Mutating a minibinder against a DUF3060 domain-containing protein from Acinetobacter

Target sequence: MKKIFSILCLLTATTLQVHAGTEISRTEIIISSPDTVASYDCAGRTVNIPAPDSRITLKGSCPVITVAGPNTIVYAEAVNKINIYGPDAKVYYQKSTHPSRPVMINAIGPGSAAIKR

Starting binder, 76 residues: SEEELEEYYTHHEIGSMISLLVRSARAIASGSASEEEKKEKKELKKKFIKFLRERKKKSKKYADWYQKIIEEVKKL

In silico complex, binder last:
């Protein structure tokens, strides 16, 4: 018997929803499914990754990446801001979206890091 | 251990809730959120911060992390 209380059970009275799969809009990419191994062209979109245990490649300009999923690894080309909340989550990035703007890193998950290639 | 497994599952659920709040905050800022969605976000954020504070009190190992998460969630 599980003794772990789900946050979703604790908060089930809300109509806000966690979406499964990958949603791509004009302004955002949201990757929600666990164990996702996939590649996306950001094309200037914000990327939001609640997906745990995933391996995501992000091509092109990805100005904001947020990784909330634990144990998720992201490989990104060009970034401006990286937020990592997930424990053991990592973001590897190559460069800033703009040569004169440093990448802003907010890695707060235990064992998390953003690492320039 | 059972405590380590419980904390692991809790961290997964915390990650999902943060992502939901990030998405909701963006929808509000862009003007695409309904009044119902704004109200739900406000209540969800309040309940989530309360939950995080209770977890912080009970976890010596992760208390600092819970505090950092609370501070980030307040910004959303």
């Amino acid at each position: 018997m599980k003794k772990i209380f789900s946050i979703l059970c604790l908060l089930t009275a809300t109509t806000l929803q966690v979406h499964a799969g990958t949603e791509i809009s004009r302004t955002e990419i949201i990757i929600s499914s666990p164990d996702t191994v996939a590649s996306y062209d950001c094309a200037g979109r914000t990327v939001n990754i609640p997906a745990p245990d995933s391996r995501i490649t992000l091509k092109g300009s990805c100005p904001v990446i947020t990784v909330a999923g634990p144990n998720t690894i992201v490989y990104a080309e060009a970034v401006n801001k990286i937020n990592i909340y997930g424990p053991d989550a990592k973001v590897y990035y190559q460069k800033s979206t703009h040569p004169s703007r440093p990448v802003m890193i907010n890695a707060i998950g235990p064992g998390s890091a953003a690492i320039k290639r | 251990s059972e405590e380590e497994l419980e904390e692991y599952y809790t961290h997964h659920e915390i990650g999902s809730m943060i992502s939901l709040l990030v998405r909701s905050a963006r929808a509000i800022a862009s003007g695409s959120a309904s009044e119902e969605e704004k109200k739900e976000k406000k209540e969800l954020k309040k309940k989530f911060i309360k939950f995080l504070r209770e977890r912080k009190k009970k976890s010596k190992k992760y208390a600092d992390w819970y505090q950092k998460i609370i501070e980030e969630v307040k910004k959303l």

The binder has three helices. Helix 1 lies across target strands bearing Glu23, Glu28, Ile30 and Asn48 and reaches the neighboring loops. Helix 3 covers a largely nonpolar target patch around Tyr85, Pro87, Ile108 and Pro110, while helix 2 sits by the target's N-terminal segment. All structures are predictions, and each effect is computed from them rather than measured. Each candidate is made from the reference, the best design so far, and compared with it.

Here is what F51L does to this binder: it leaves predicted affinity about the same. Phe51 in binder helix 2 rests against target Ile7, whereas leucine finds no lasting partner. The binder shifts and its Met17 leaves target Leu11, suggesting that these contacts contribute little. The starting design remains the reference.

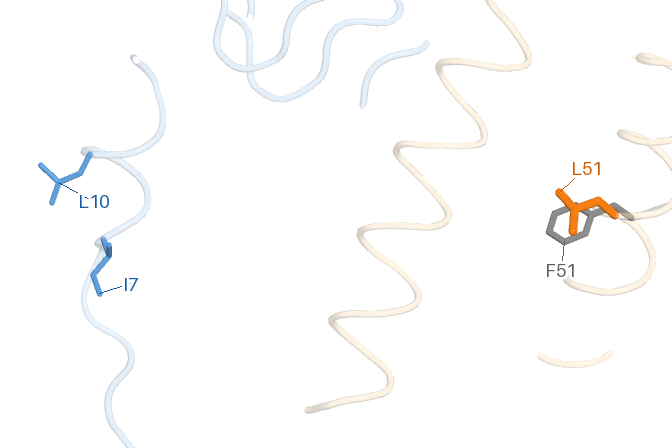
F51L near target Ile7 and Leu10, with the old side chain in gray, the new one in orange and target residues in blue. Only one of the repeated predictions is pictured each time, with dashes for its possible hydrogen bonds; a bond that most other predictions lack is treated as absent in the text.

F48H is predicted to be neutral for binding. Neither side chain at this helix 2 position holds a contact with the target. The pose moves, separating binder Met17 from target Leu11 and binder Phe51 from target Ile7, again at no evident cost. The mutation is not kept.

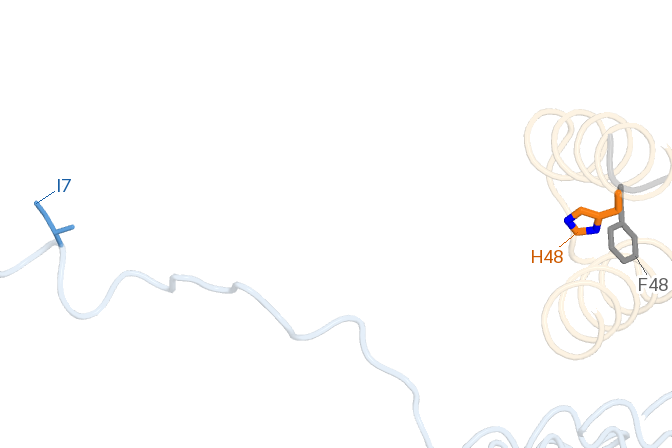
F48H, shown with target Ile7.

Here I18T lowers predicted binding. Ile18 in binder helix 1 nestles against target Ala68 and Tyr85, and with threonine the binder cannot be placed reliably. A smaller side chain carrying a hydroxyl probably suits this nonpolar spot poorly, so isoleucine stays.

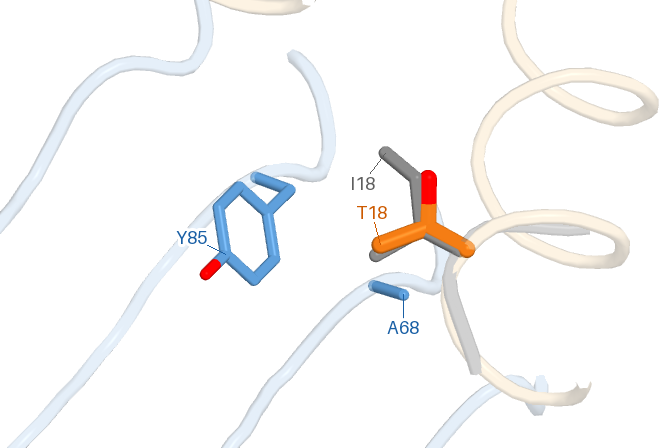
I18T beside target Ala68 and Tyr85, with the candidate laid onto the reference pose.

In the presence of L76F, modelled binding appears greatly enhanced. Leu76, the binder's C-terminal residue, has no stable target contact, but phenylalanine reaches target Tyr85. Binder Glu72 also gains a hydrogen bond to that tyrosine. The broad aromatic ring may help settle the end of helix 3 against it. This candidate becomes the reference.

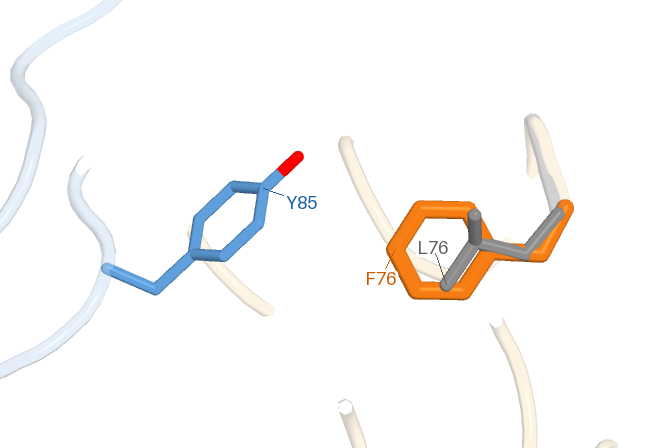
L76F beside target Tyr85.

K68F sharply lowers this binder's predicted affinity. Lys68 in binder helix 3 lies against target Ile108, and the phenylalanine candidate has no dependable pose. Lysine's flexible hydrocarbon stem may fit where a rigid ring cannot, even beside a nonpolar partner. Lysine is retained.

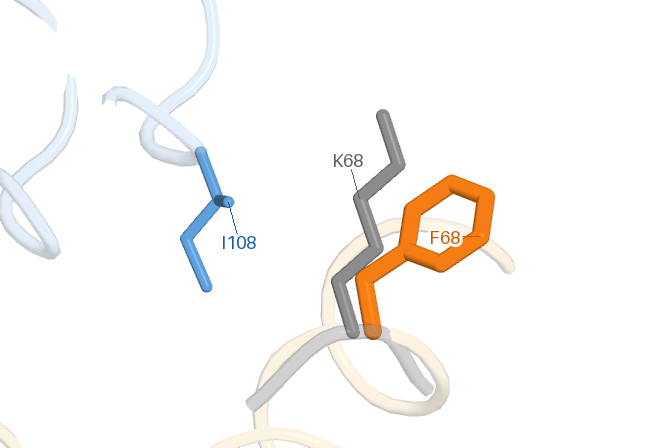
K68F beside target Ile108, with the candidate laid onto the reference pose.

H11S is strongly unfavorable for computed binding. His11 in binder helix 1 touches target Pro70 and Pro87, and serine holds neither. As the pose shifts, binder His12 loses target Pro70 and binder Phe76 loses target Tyr85. The histidine ring likely gives the prolines a flat surface that serine cannot supply. The reference stands.

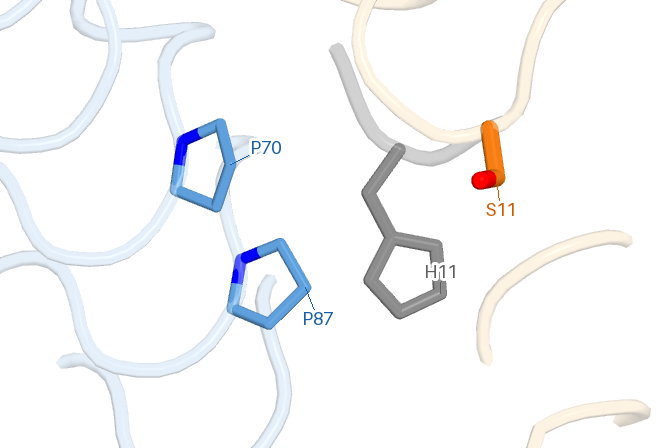
H11S with target Pro70 and Pro87.

Here R26M keeps predicted binding steady. Arg26 in binder helix 1 forms a salt bridge with target Glu28, while methionine leans on target Thr46 instead. Binder Lys47 also picks up target Leu10. The new packing may offset the lost charge pair, or the pair may matter little. Arginine stays.

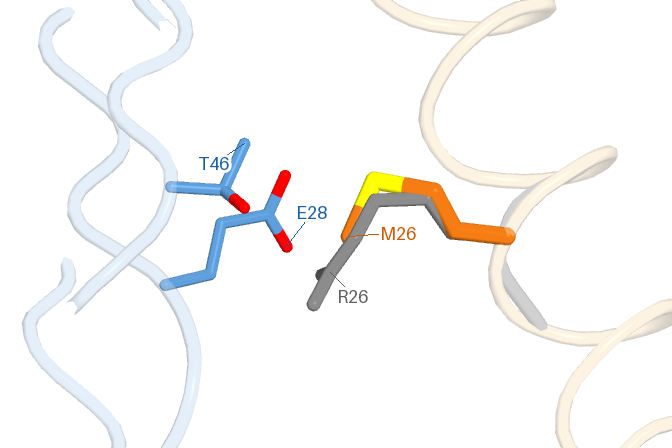
R26M with target Glu28 and Thr46, the reference binder laid onto the new pose.

With R23K present, modelled binding appears greatly diminished. Arg23 in binder helix 1 pairs with both Glu23 and Glu28 of the target and touches its Ile30. Lysine preserves all but the Glu28 bridge. Arginine's broad guanidinium group can span two carboxylates, which may explain why positive charge alone is not enough. The mutation is dropped.

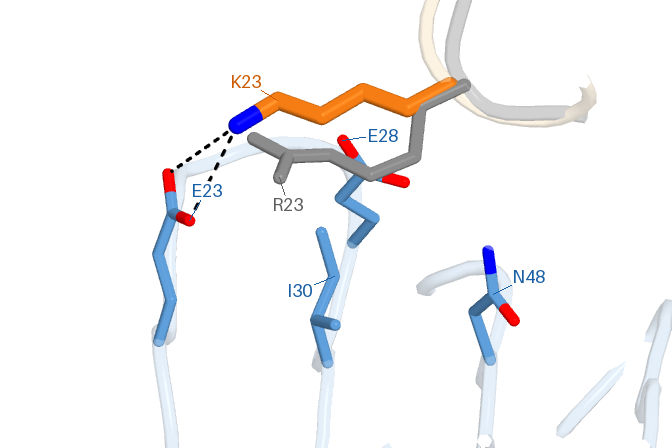
R23K among target Glu23, Glu28, Ile30 and Asn48.

Here is what S19T does: it lowers predicted affinity by a wide margin. Ser19 in binder helix 1 hydrogen bonds with target Asn48, including through backbone, and touches target Pro50. Threonine keeps only the proline contact. Binder Tyr8 gains packing with target Pro52 and Asp53, while binder His12 loses target Pro70. The added methyl probably disturbs the close hydrogen bond geometry, and serine is retained.

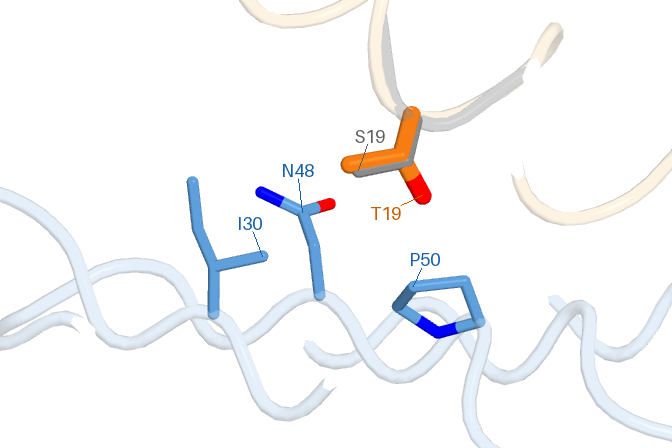
S19T with target Ile30, Asn48 and Pro50, the reference binder laid onto the new pose.

W65Y is predicted to be favorable for binding. Trp65 in binder helix 3 hydrogen bonds to the backbone of target Tyr85 and covers target Pro87 and Pro110. Tyrosine does the same and adds target Ile108 and Gly109, so the smaller ring seems to fit these loops better. The gain comes despite a shift that breaks binder Tyr8's hydrogen bond to target Asp53 and takes binder Phe76 off target Tyr85. W65Y joins L76F in the reference.

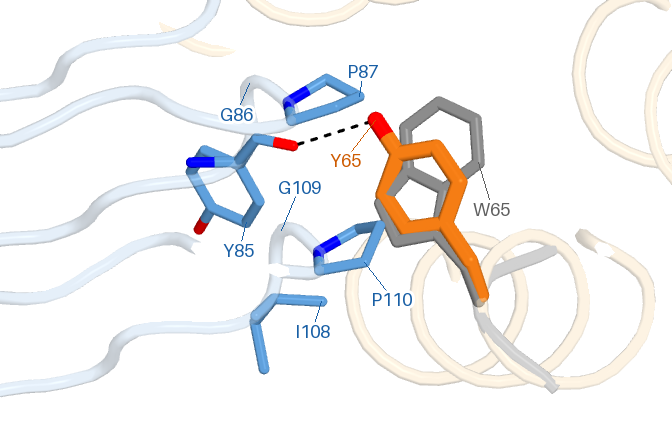
W65Y by target Tyr85 to Pro87 and Ile108 to Pro110, the previous binder laid onto the new pose.

Here E54T leaves computed binding about level. Neither glutamate nor threonine engages the target from this helix 2 position, consistent with the lack of effect. The reference is unchanged.

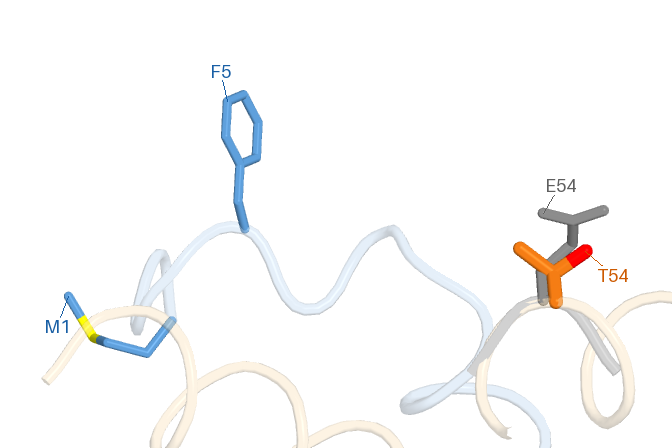
E54T, shown with target Met1 and Phe5.

In the presence of Y65E, predicted binding appears much weaker. Binder Tyr65 supplies both a backbone-directed hydrogen bond and a ring against the target's proline-bearing loops. With glutamate, no reliable arrangement emerges. Removing the ring and bringing charge to a nonpolar patch probably both hurt. Tyrosine stays.

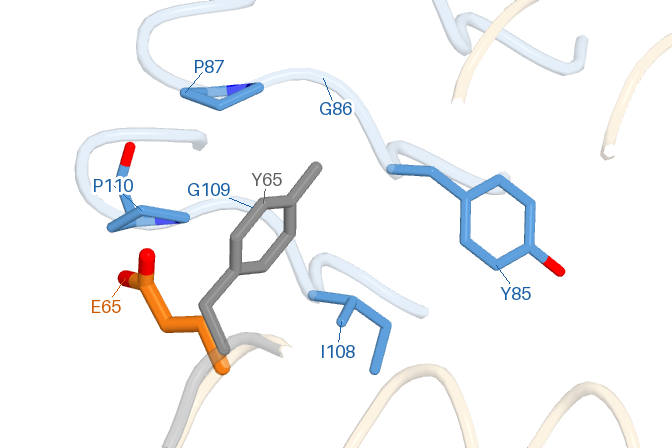
Y65E by target Tyr85 to Pro87 and Ile108 to Pro110, with the candidate laid onto the reference pose.

H12R raises this binder's predicted affinity. In binder helix 1, arginine lies against target Pro52 and Pro70 just as histidine does. The pose adjusts, however, so that binder Tyr8 regains its hydrogen bond to target Asp53 and binder His11 meets target Pro70. The benefit may therefore come through these neighbors. H12R is carried into the reference.

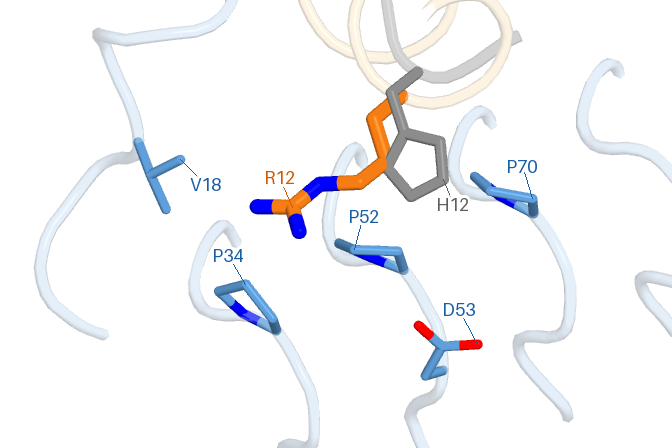
H12R among target Val18, Pro34, Pro52, Asp53 and Pro70.

S24T is neutral for modelled binding. Neither residue at this helix 1 position keeps in touch with the target, which may be why the extra methyl is tolerated here but costly at binder position 19. It is not adopted.

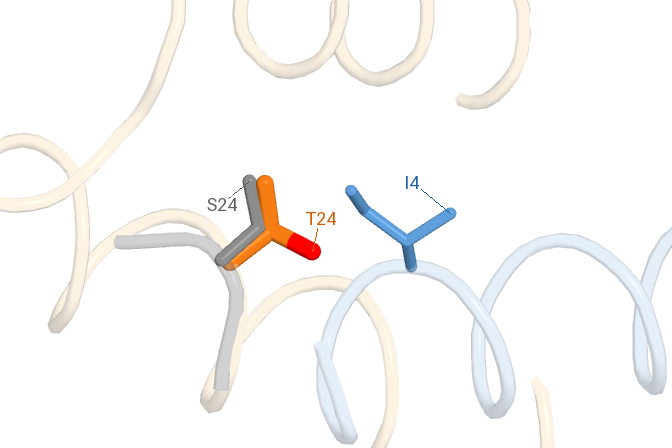
S24T, shown with target Ile4.

Here I18Y lowers predicted binding steeply. Tyrosine keeps isoleucine's contacts with target Ala68 and Tyr85 and adds target Thr66. In the shifted pose, binder Arg23 and Glu72 gain hydrogen bonds to target Ser32 and Tyr85, respectively. But binder Ser19 loses its bonds to target Asn48, as does binder Arg26 to target Thr46. The bulky ring likely displaces helix 1 from more valuable contacts. Isoleucine is retained.

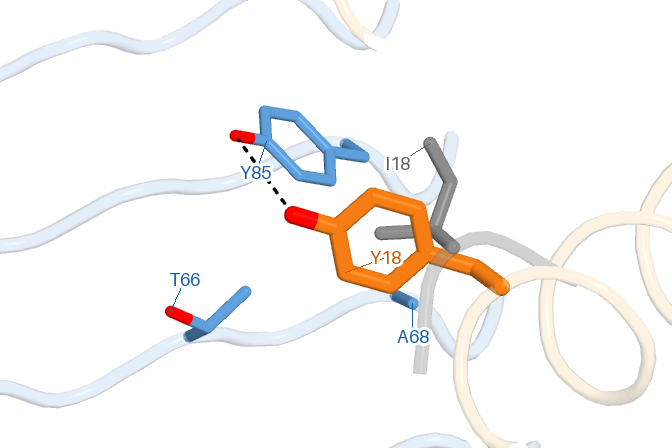
I18Y with target Thr66, Ala68 and Tyr85.

With K41F present, computed binding appears unaffected. Neither side chain at this helix 2 position has a persistent target partner. Binder Arg26 loses its hold on target Thr46 without a clear penalty, and the reference stands.

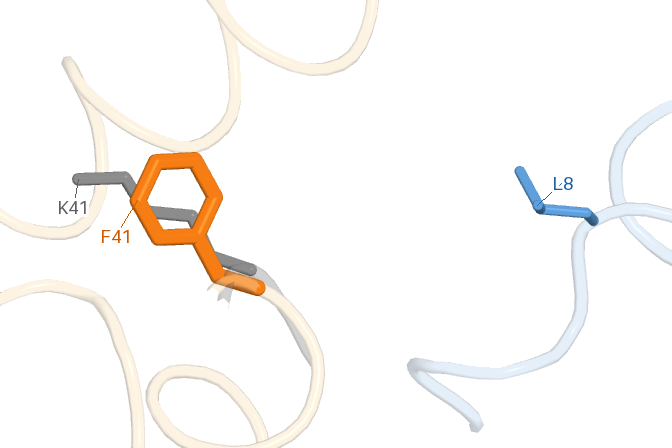
K41F, shown with target Leu8.

Here is what R26S does: it keeps predicted affinity roughly unchanged. Binder Arg26 now lies against target Glu28 and Thr46, with a salt bridge to the first and a hydrogen bond to the second. Serine gives up all of this. Together with R26M, that suggests these contacts are dispensable. The mutation is not kept.

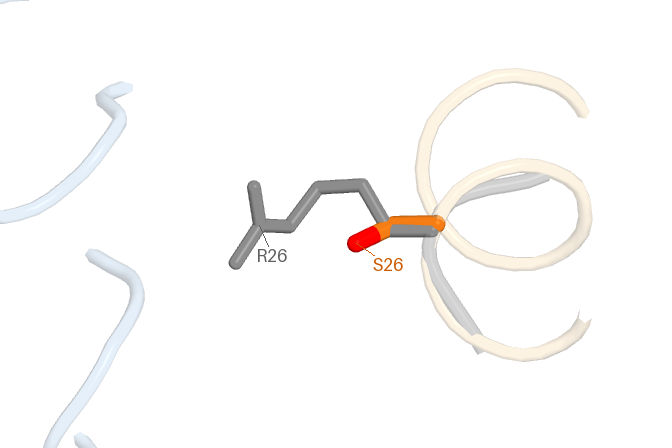
R26S with the reference binder laid onto the new pose and no target residue near enough to draw.

Y62F is predicted to be neutral for binding. From a binder loop, either ring rests on target Pro110, so the hydroxyl seems unnecessary. The reference keeps tyrosine.

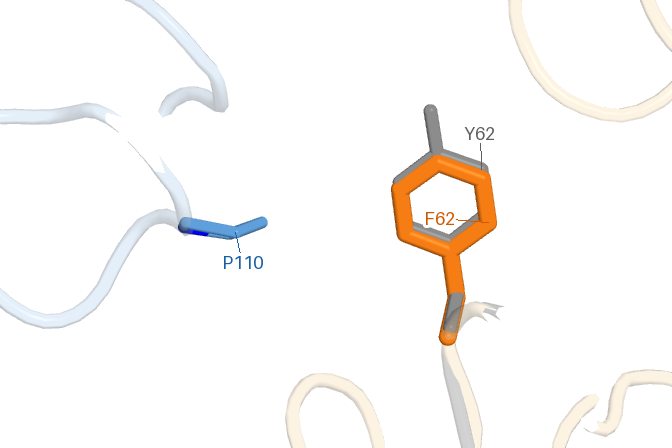
Y62F beside target Pro110.

The best design combines H12R, W65Y and L76F. Its predicted binding is far better than that of the starting binder, and its interface is modelled with confidence.

Final sequence: SEEELEEYYTHREIGSMISLLVRSARAIASGSASEEEKKEKKELKKKFIKFLRERKKKSKKYADYYQKIIEEVKKF

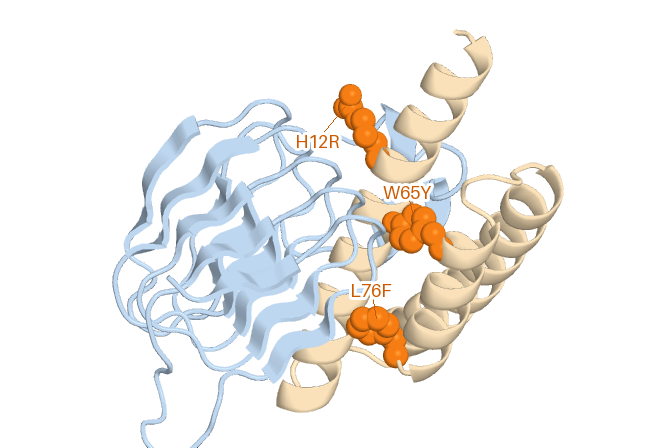
The final complex, with the target in pale blue, the binder in pale orange and the H12R, W65Y and L76F side chains as orange spheres.

The predictions favor a binder that grips this target through helices 1 and 3. On helix 1, they favor His11 and Arg12 against the target's prolines, a medium-sized nonpolar Ile18 against target Ala68 and Tyr85, a small Ser19 bonding to target Asn48, and Arg23 facing the target's glutamates. On helix 3, they favor Tyr65 between the target loops and a flexible Lys68 along target Ile108. Phenylalanine is preferred to leucine at binder position 76, although its contact with target Tyr85 is absent from the final pose, leaving its role there unexplained.

Binder positions 24, 26, 41, 48, 51, 54 and 62 tolerate the substitutions tried. The changes to avoid, by these predictions, are shrinking binder His11, making position 18 polar or bulky, putting an acid at 65 or a rigid ring at 68, and the seemingly conservative swaps to threonine at 19 and lysine at 23.